# Nanobody mutations at the interface with an S4 domain-containing protein

The target is an RNA-binding S4 domain-containing protein from Negativicutes.

Target sequence: MEDIAISTPSINLDQLLKWAGIIDTGGQIIPMLEDSMIKLNGNVVSERRKKIYPGDVIEIDGVGKYKVIPE

Starting nanobody, numbered sequentially: EVQLVESGGGLVQAGGSLRLSCVASGITLGDFIQAWYRQPPGNERDWVATIKGELTLYADSVKGRFTVSRDNAKNTLYLQMNSLEPEDTATYYCWDRRNDIWGQGTLVTVSS

Predicted complex (target, then binder):
Amino acid sequence: MEDIAISTPSINLDQLLKWAGIIDTGGQIIPMLEDSMIKLNGNVVSERRKKIYPGDVIEIDGVGKYKVIPE
Amino acid sequence: EVQLVESGGGLVQAGGSLRLSCVASGITLGDFIQAWYRQPPGNERDWVATIKGELTLYADSVKGRFTVSRDNAKNTLYLQMNSLEPEDTATYYCWDRRNDIWGQGTLVTVSS
């Protein structure tokens, strides 16, 4: 499980994945959400702009598992 | 019987290129989710690239050098690896999400 550090109190899911280098553009998250590829704390997420906080765990099928941490 | 079989690995000098293949049997890859992972000697398996339809995603360490693609007529997943570095040395595995199956791997060794 890798760490993704954020310097803000929260971040939108699409921005988090772009910040982490997982996606190049925000729109790339759409097909990922449609196929239920992303879980937040064990639950499938469908919202592109879901707010993510330090301590949250993101799992992406065919990519990896990440812990969001403060900078 | 459902199988993924990787091939195309070998010894290559730094700066070189290789194309890996992953042939699927007993399933159709289709436009679904497949991925490449790699396991460097003595290390954990690392994510390399993912494909879903036209969507391709890459680990930062391989962006601009590796390209994942799929040929549905041949039921084969590919990984084109350019500008290879010694750090790319690993056993490369393909994975199919829908069936949760892995190939047996193909070894890539990049010498300096």
């Amino acid at each position: 499980m890798e760490d993704i550090a954020i310097s803000t109190p929260s971040i939108n899911l699409d921005q988090l994945l772009k910040w982490a280098g997982i996606i190049d553009t925000g729109g790339q998250i759409i097909p990922m959400l449609e196929d239920s590829m992303i879980k937040l704390n064990g639950n499938v997420v469908s919202e592109r702009r879901k707010k993510i906080y330090p301590g949250d765990v993101i799992e992406i099928d065919g990519v990896g598992k990440y812990k969001v941490i403060p900078e | 019987e459902v199988q993924l079989v990787e091939s195309g690995g070998g010894l290559v000098q730094a700066g070189g290129s290789l194309r890996l293949s992953c042939v699927a049997s007993g399933i159709t890859l289709g436009d679904f989710i497949q991925a490449w992972y790699r396991q460097p000697p003595g290390n954990e398996r690392d994510w390399v690239a993912t494909i879903k339809g036209e969507l391709t995603l890459y680990a930062d360490s391989v962006k601009g050098r590796f390209t994942v693609s799929r040929d549905n007529a041949k039921n084969t997943l590919y990984l084109q690896m350019n500008s290879l570095e010694p750090e790319d040395t690993a056993t490369y595995y393909c994975w199919d999400r829908r069936n949760d199956i892995w190939g047996q791997g193909t070894l890539v060794t990049v010498s300096s």

Every structure and effect on binding reported here comes from computation, not experiment.

## The binder's CDR2 loop

Round 1 tests L57V in CDR2, where the binder's Leu57 rests against target Ile23 and Met32. Compared with the starting design, which serves as the first template, the mutation produces much looser predicted binding. The variant has no reliably modelled pose. Valine is shorter than leucine and branches closer to the backbone, so it may fail to reach this hydrophobic patch.

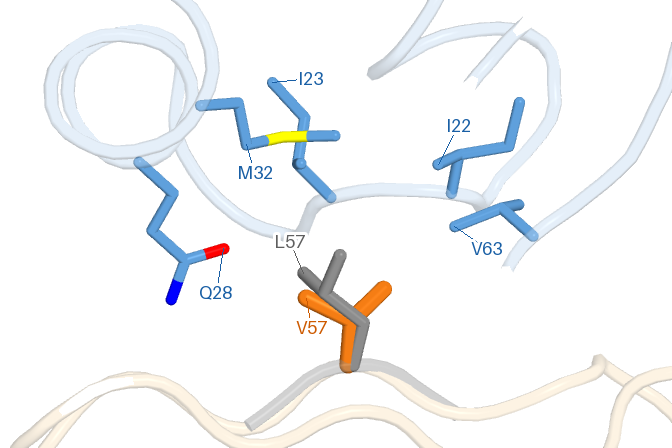
L57V near target Ile22, Ile23, Gln28, Met32 and Val63, with the old side chain in gray, the new one in orange and target residues in blue. Here and below, any dashes link polar atoms that lie close in one sampled model; the text counts only contacts that most of the models share.

Round 2 combines E54D/T56L in the same loop. Binder Glu54 has no persistent contact with the target, and Thr56 only grazes target Gln28. Set against the template, the variant is predicted to bind more tightly, and it becomes the new template. Asp54 remains out of contact and Leu56 still just brushes Gln28, so the contacts do not explain the gain. Neither mutation can be credited separately.

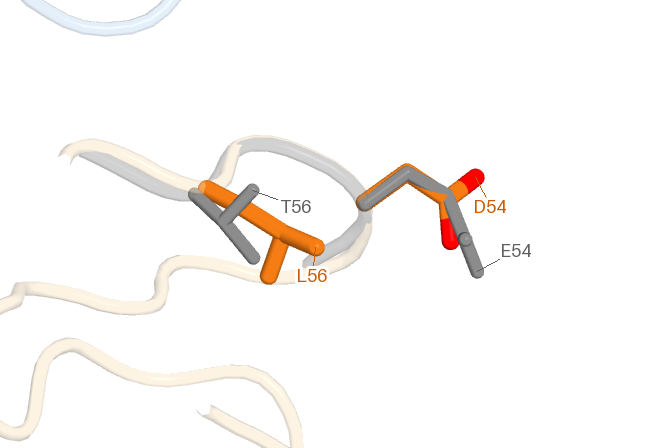
E54D/T56L, with no target residue near enough to be drawn.

## Binder positions facing target Gly62

Round 3 introduces A35P in CDR1, where the binder's small Ala35 lies against target Gly62. The mutation appears strongly detrimental to predicted binding and is discarded. Pro35 still meets Gly62, but binder Trp95 loses its contact there. Binder Ile33 shifts from target Asp35 to Asp61, and binder Arg97 gives up its hydrogen bond to the Asp35 backbone. Proline restricts the main chain and lacks an amide hydrogen, which may disturb the strand supporting this face.

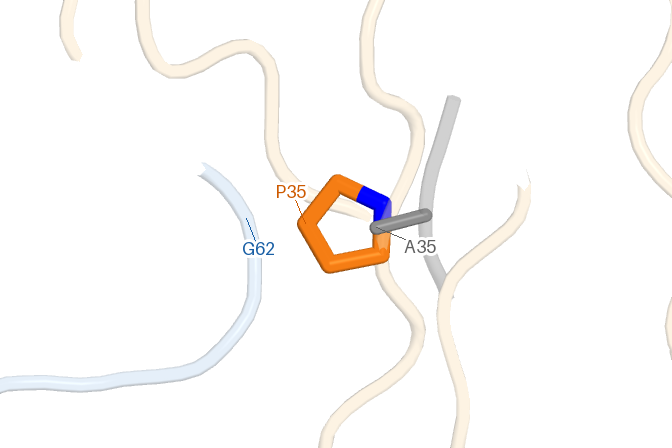
A35P beside target Gly62.

Round 4 makes T50S in CDR2. Binder Thr50 both presses against target Gly62 and hydrogen-bonds to its backbone. Relative to the template, the mutation gives much looser computed binding, and Thr50 stays. No dependable pose emerges. Serine retains the hydroxyl but lacks threonine's methyl group, which may help fill the space or orient the side chain.

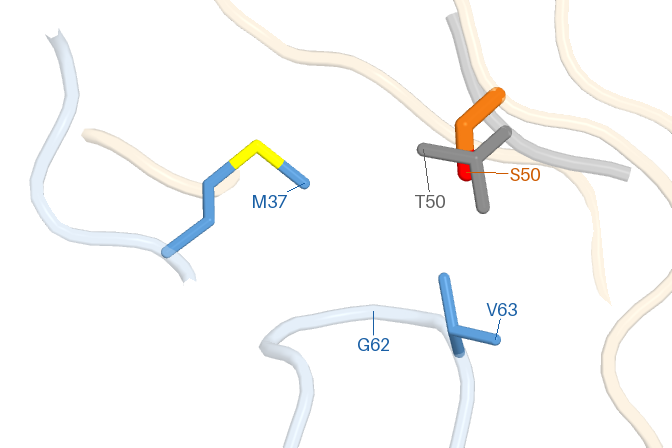
T50S with target Met37, Gly62 and Val63.

## CDR1 and CDR2 across the target surface

Round 5 pairs I33L/L57Q. In the template, binder Ile33 in CDR1 touches target Asp35 and Met37, while Leu57 covers target Ile23 and Met32. The variant is predicted to bind far more weakly than the template and is dropped. Its placement on the target is uncertain. A polar glutamine is plausibly a poor partner for the hydrophobic patch, although this round cannot separate the two mutations.

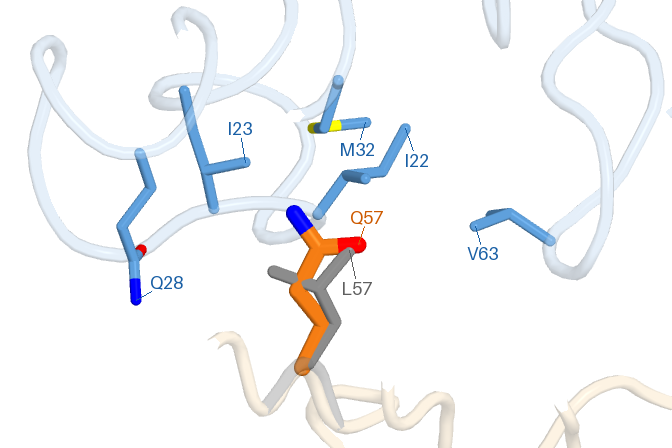
L57Q, with the variant overlaid on the earlier design's pose, near target Ile22, Ile23, Gln28, Met32 and Val63.

Round 6 examines D31N/K52Y. Binder Asp31 in CDR1 makes no lasting target contact, whereas Lys52 in CDR2 lies along target Pro31 and Asp35. In the model, the pair appears highly unfavorable to binding, and neither mutation is kept. Asn31 remains out of contact, and Tyr52 sits against target Asp35 and Met37. Binder Ile33 loses Asp35, and binder Leu55 loses Pro31. The bulky ring may displace its neighbors, but a contribution from D31N cannot be excluded.

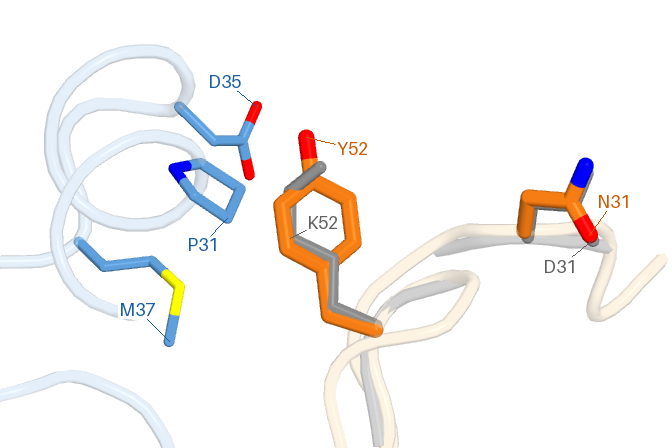
D31N/K52Y with target Pro31, Asp35 and Met37.

Round 7 places L57F at the binder position that contacts target Ile23 and Met32. Compared with the template, it yields much looser predicted binding, so leucine is retained. The complex cannot be modelled with confidence. Phenylalanine is as hydrophobic as leucine but larger and flat, which suggests that this patch selects for shape as well as nonpolar character.

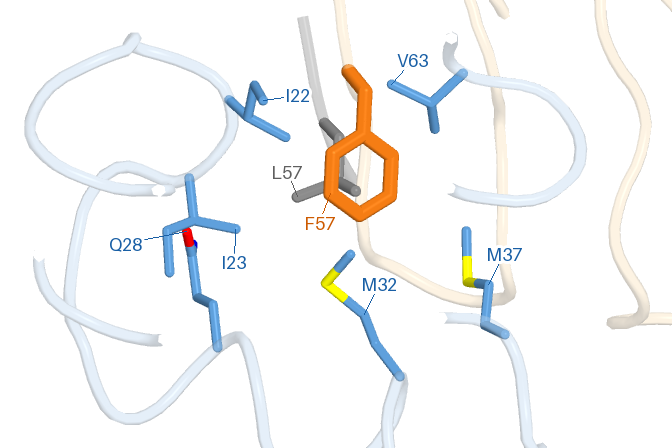
L57F among target Ile22, Ile23, Gln28, Met32, Met37 and Val63.

Round 8 tests A35L, replacing the binder alanine that sits against target Gly62. The variant is expected to bind far more weakly than the template and is set aside. It settles into no trustworthy pose. Because glycine has no side chain, the binder can approach the target backbone closely here, and leucine probably needs more room than that approach leaves.

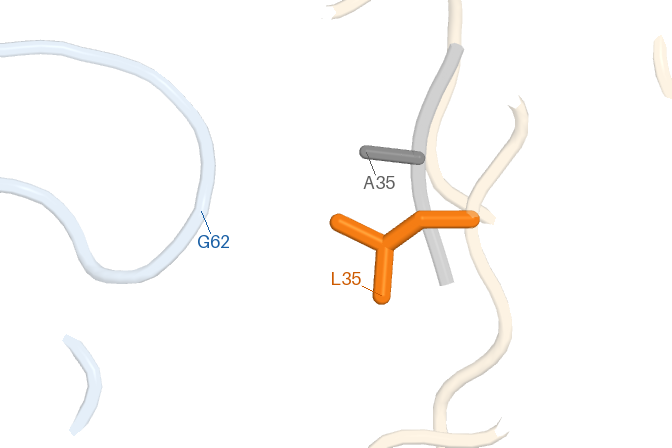
A35L beside target Gly62.

Round 9 introduces L57H, again exchanging the binder leucine that meets target Ile23 and Met32. The mutation appears very damaging to predicted binding, and the template is unchanged. The pose is unresolved. Histidine is both planar and polar, and it likely matches neither the contour nor the chemistry of the patch.

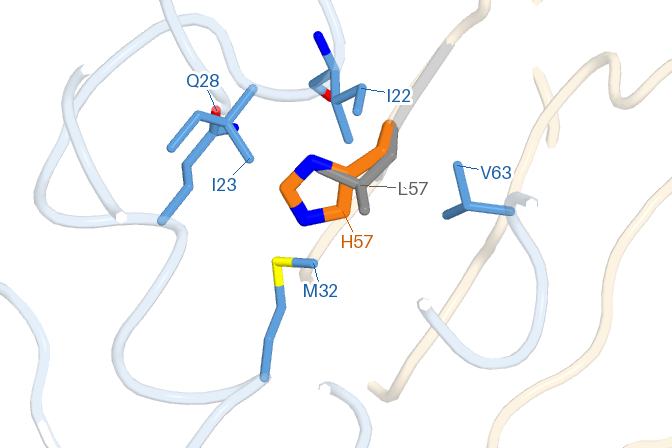
L57H, with the variant overlaid on the earlier design's pose, near target Ile22, Ile23, Gln28, Met32 and Val63.

Round 10 makes Y58W in CDR2, where binder Tyr58 only skims target Gly21 and Ile22. Against the template, the mutation produces much looser modelled binding and is not adopted. Trp58 retains a faint contact with Gly21 alone. So small a change in contacts does not account for so large a loss.

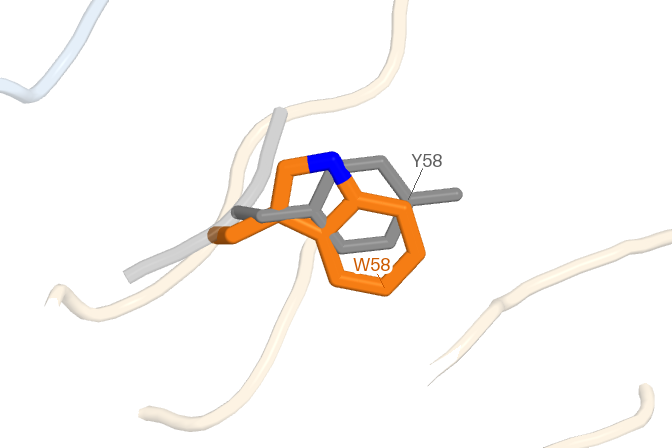
Y58W, with no target residue close enough to appear.

## The region around target Met37 and Gly62

Round 11 tests F32G in CDR1. Binder Phe32 has no consistent contact with the target. The variant is predicted to bind far more tightly than the template and replaces it. Gly32 makes no steady contact either, but binder Lys52 now reaches target Met37. The benefit is probably indirect: removing the ring and freeing the backbone may let the loop, including the adjacent Ile33, sit more comfortably against the target.

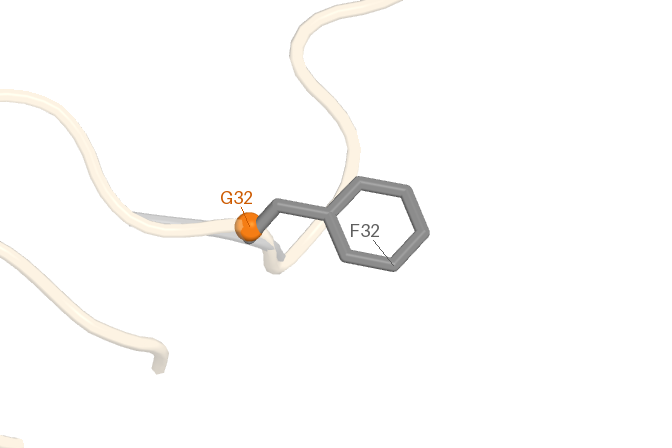
F32G, with no target residue within drawing range.

Round 12 introduces I33F, where binder Ile33 lies against target Asp35 and Met37. The mutation appears strongly detrimental to computed binding and is discarded. No credible pose is obtained. A rigid aromatic ring may be too large for the space that an aliphatic side chain occupies beside Met37.

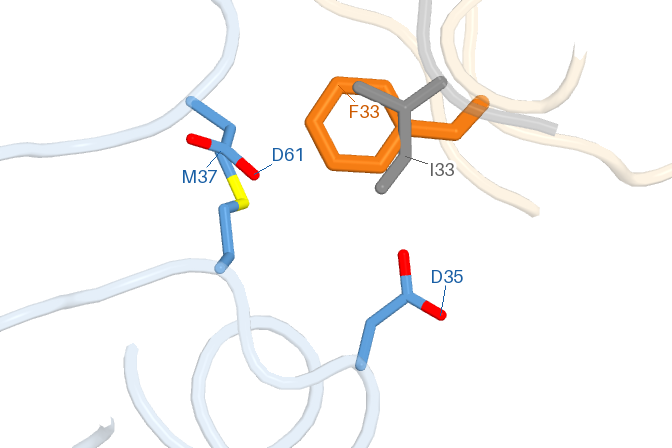
I33F with target Asp35, Met37 and Asp61.

Round 13 repeats T50S, now on the template containing Gly32. As before, binder Thr50 contacts target Gly62 and hydrogen-bonds to its backbone. The mutation produces much looser predicted binding than the template, and threonine remains. This time a pose is available: Ser50 keeps the hydrogen bond but no longer packs against Gly62, and binder Tyr37 loses its packing with target Val63. The hydroxyl alone seems insufficient, supporting a role for the methyl group in the local fit.

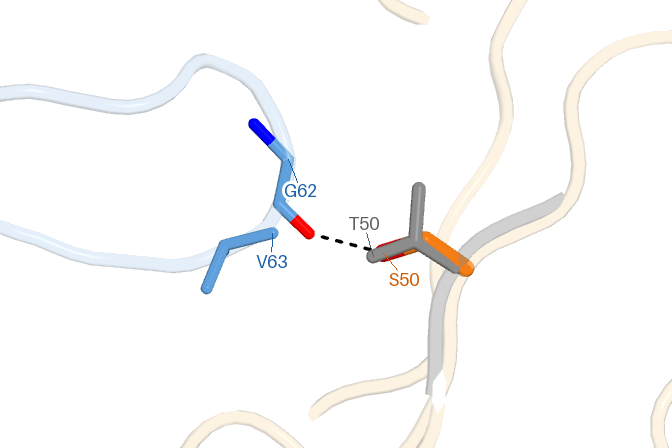
T50S next to target Gly62 and Val63.

Round 14 tests I33L alone, at the binder position touching target Asp35 and Met37. Here the variant is predicted to bind more tightly than the template, and the mutation is carried forward. Leu33 keeps Met37 and exchanges Asp35 for Asp61. Binder Tyr37 trades its packing on target Gly62 for a hydrogen bond to that residue's backbone. Binder Leu55 gains target Met37, while binder Lys52 loses both Pro31 and Met37.

Moving the branch point outward without adding bulk may let the surrounding side chains settle into a better arrangement. The result also points to L57Q as the likelier cause of the loss in round 5, although that template lacked Gly32.

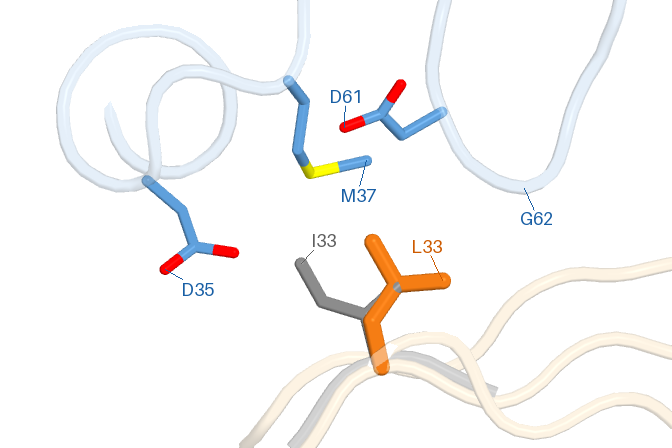
I33L among target Asp35, Met37, Asp61 and Gly62.

## CDR2 opposite target Asp35 and Met32

Round 15 makes K52R. In the current template, binder Lys52 lies against target Asp35 and forms a salt bridge with it. The mutation appears inconsequential for predicted binding, so lysine stays. Arg52 preserves both the packing and the salt bridge, as is reasonable for another long, positively charged side chain.

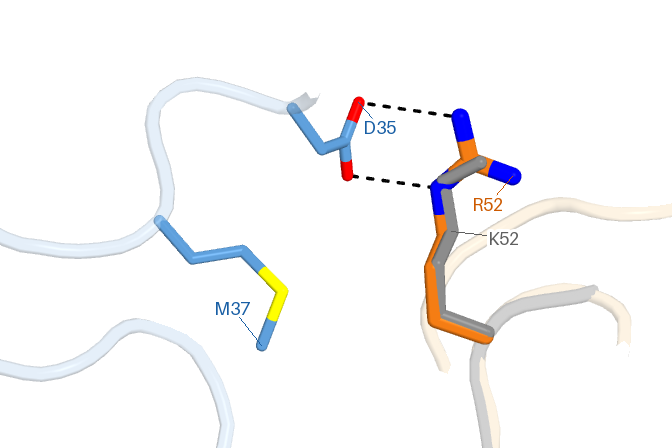
K52R with target Asp35 and Met37.

Round 16 introduces L57W, with binder Leu57 now resting on target Met32. Compared with the template, it gives much looser predicted binding and is dropped. Trp57 contacts target Ile22, Met32 and Val63 and hydrogen-bonds to the Ile22 backbone, and binder Lys52 regains target Met37. However, binder Leu33 loses target Asp61, while binder Ala35 and Tyr37 respectively lose their packing and hydrogen bond with target Gly62. The large indole seems to gain local contacts at the cost of the close fit around Gly62.

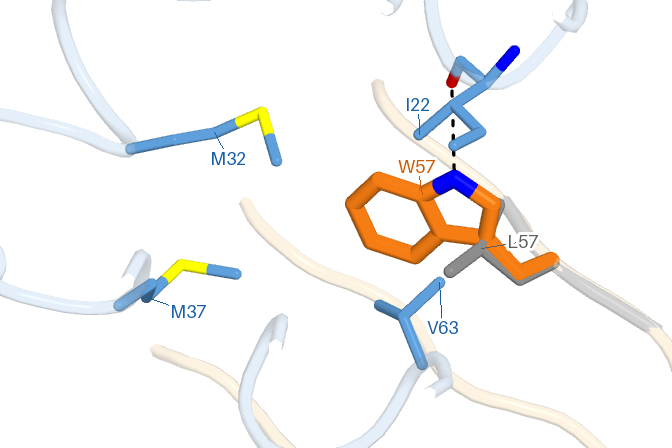
L57W, with the old binder overlaid on the new pose, near target Ile22, Met32, Met37 and Val63.

Round 17 combines L33I/L57F. Binder Leu33 contacts target Met37 and Asp61, and Leu57 contacts target Met32. The variant is expected to bind far more weakly than the template and is not retained. Its pose is too uncertain to interpret. Both mutations may contribute, since one reverses the gain of round 14 and the other was unfavorable alone in round 7.

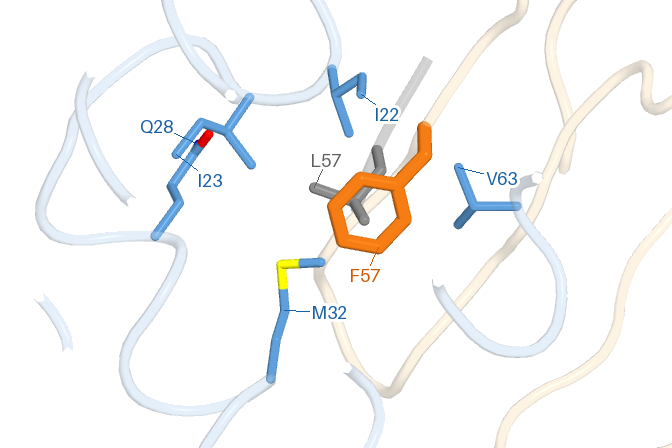
L57F near target Ile22, Ile23, Gln28, Met32 and Val63.

Round 18 tests K52S, replacing the binder lysine that packs and pairs with target Asp35. The mutation appears neutral for predicted binding, and the template stands. Ser52 makes only marginal contact with Asp35, the salt bridge is gone, and binder Leu55 loses target Pro31. The salt bridge therefore seems to add little, perhaps because water competes for these charges. Loss of that charge is thus also an unlikely explanation for round 6.

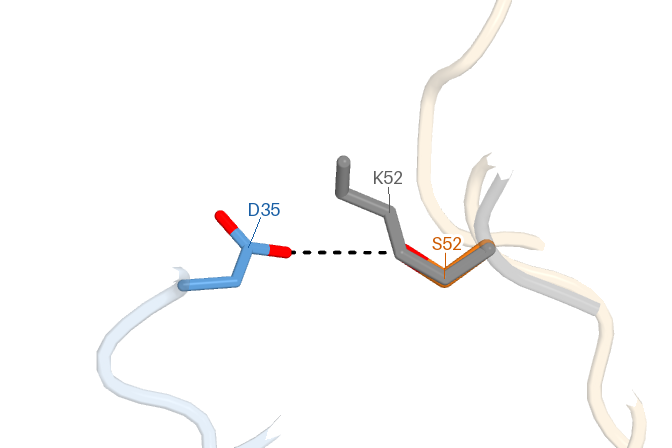
K52S beside target Asp35.

## The assembled interface

The best design is the template from round 14, carrying F32G/I33L/E54D/T56L. It is predicted to bind far more tightly than the starting nanobody, and its interface is modelled with confidence.

Final sequence: EVQLVESGGGLVQAGGSLRLSCVASGITLGDGLQAWYRQPPGNERDWVATIKGDLLLYADSVKGRFTVSRDNAKNTLYLQMNSLEPEDTATYYCWDRRNDIWGQGTLVTVSS

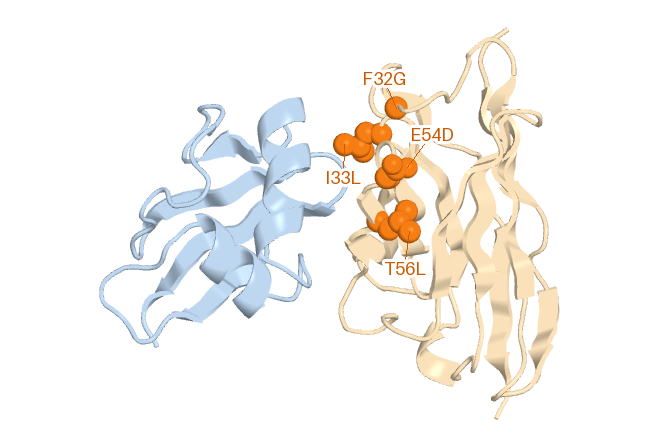
The whole final complex, with the target in pale blue, the binder in pale orange and side chains that differ from the start as orange spheres.

The predictions favor a close fit against the target loop at Gly62 and the adjoining Val63. Binder Tyr37, Trp47 and Thr50 hydrogen-bond to the backbone there, while Ala35 and Trp95 pack against Gly62. Alanine is preferred to proline or leucine at binder position 35, and threonine to serine at position 50.

The target's methionines favor medium-sized aliphatic partners. Binder Leu57 covers target Met32, and every smaller, polar or aromatic replacement tried there belongs to a variant with much weaker predicted binding. At binder position 33, facing target Met37 and Asp61, leucine is preferred to isoleucine, and phenylalanine is disfavored. Binder Leu55, never varied, spans target Gln28, Pro31, Met32 and Met37.

Positive side chains meet the target's acidic residues: binder Arg97 pairs with Asp35 and Asp61, and binder Lys63 with Asp24, although neither is tested by mutation. Binder position 52 accepts lysine, arginine or serine, so its charge seems optional, while tyrosine there is suspect.

Away from the main contacts, the predictions favor glycine over phenylalanine at binder position 32, tyrosine over tryptophan at 58, and Asp54 with Leu56 as a pair. Above all, they argue against added bulk at binder positions 33, 35 and 57, even when a larger side chain makes new contacts.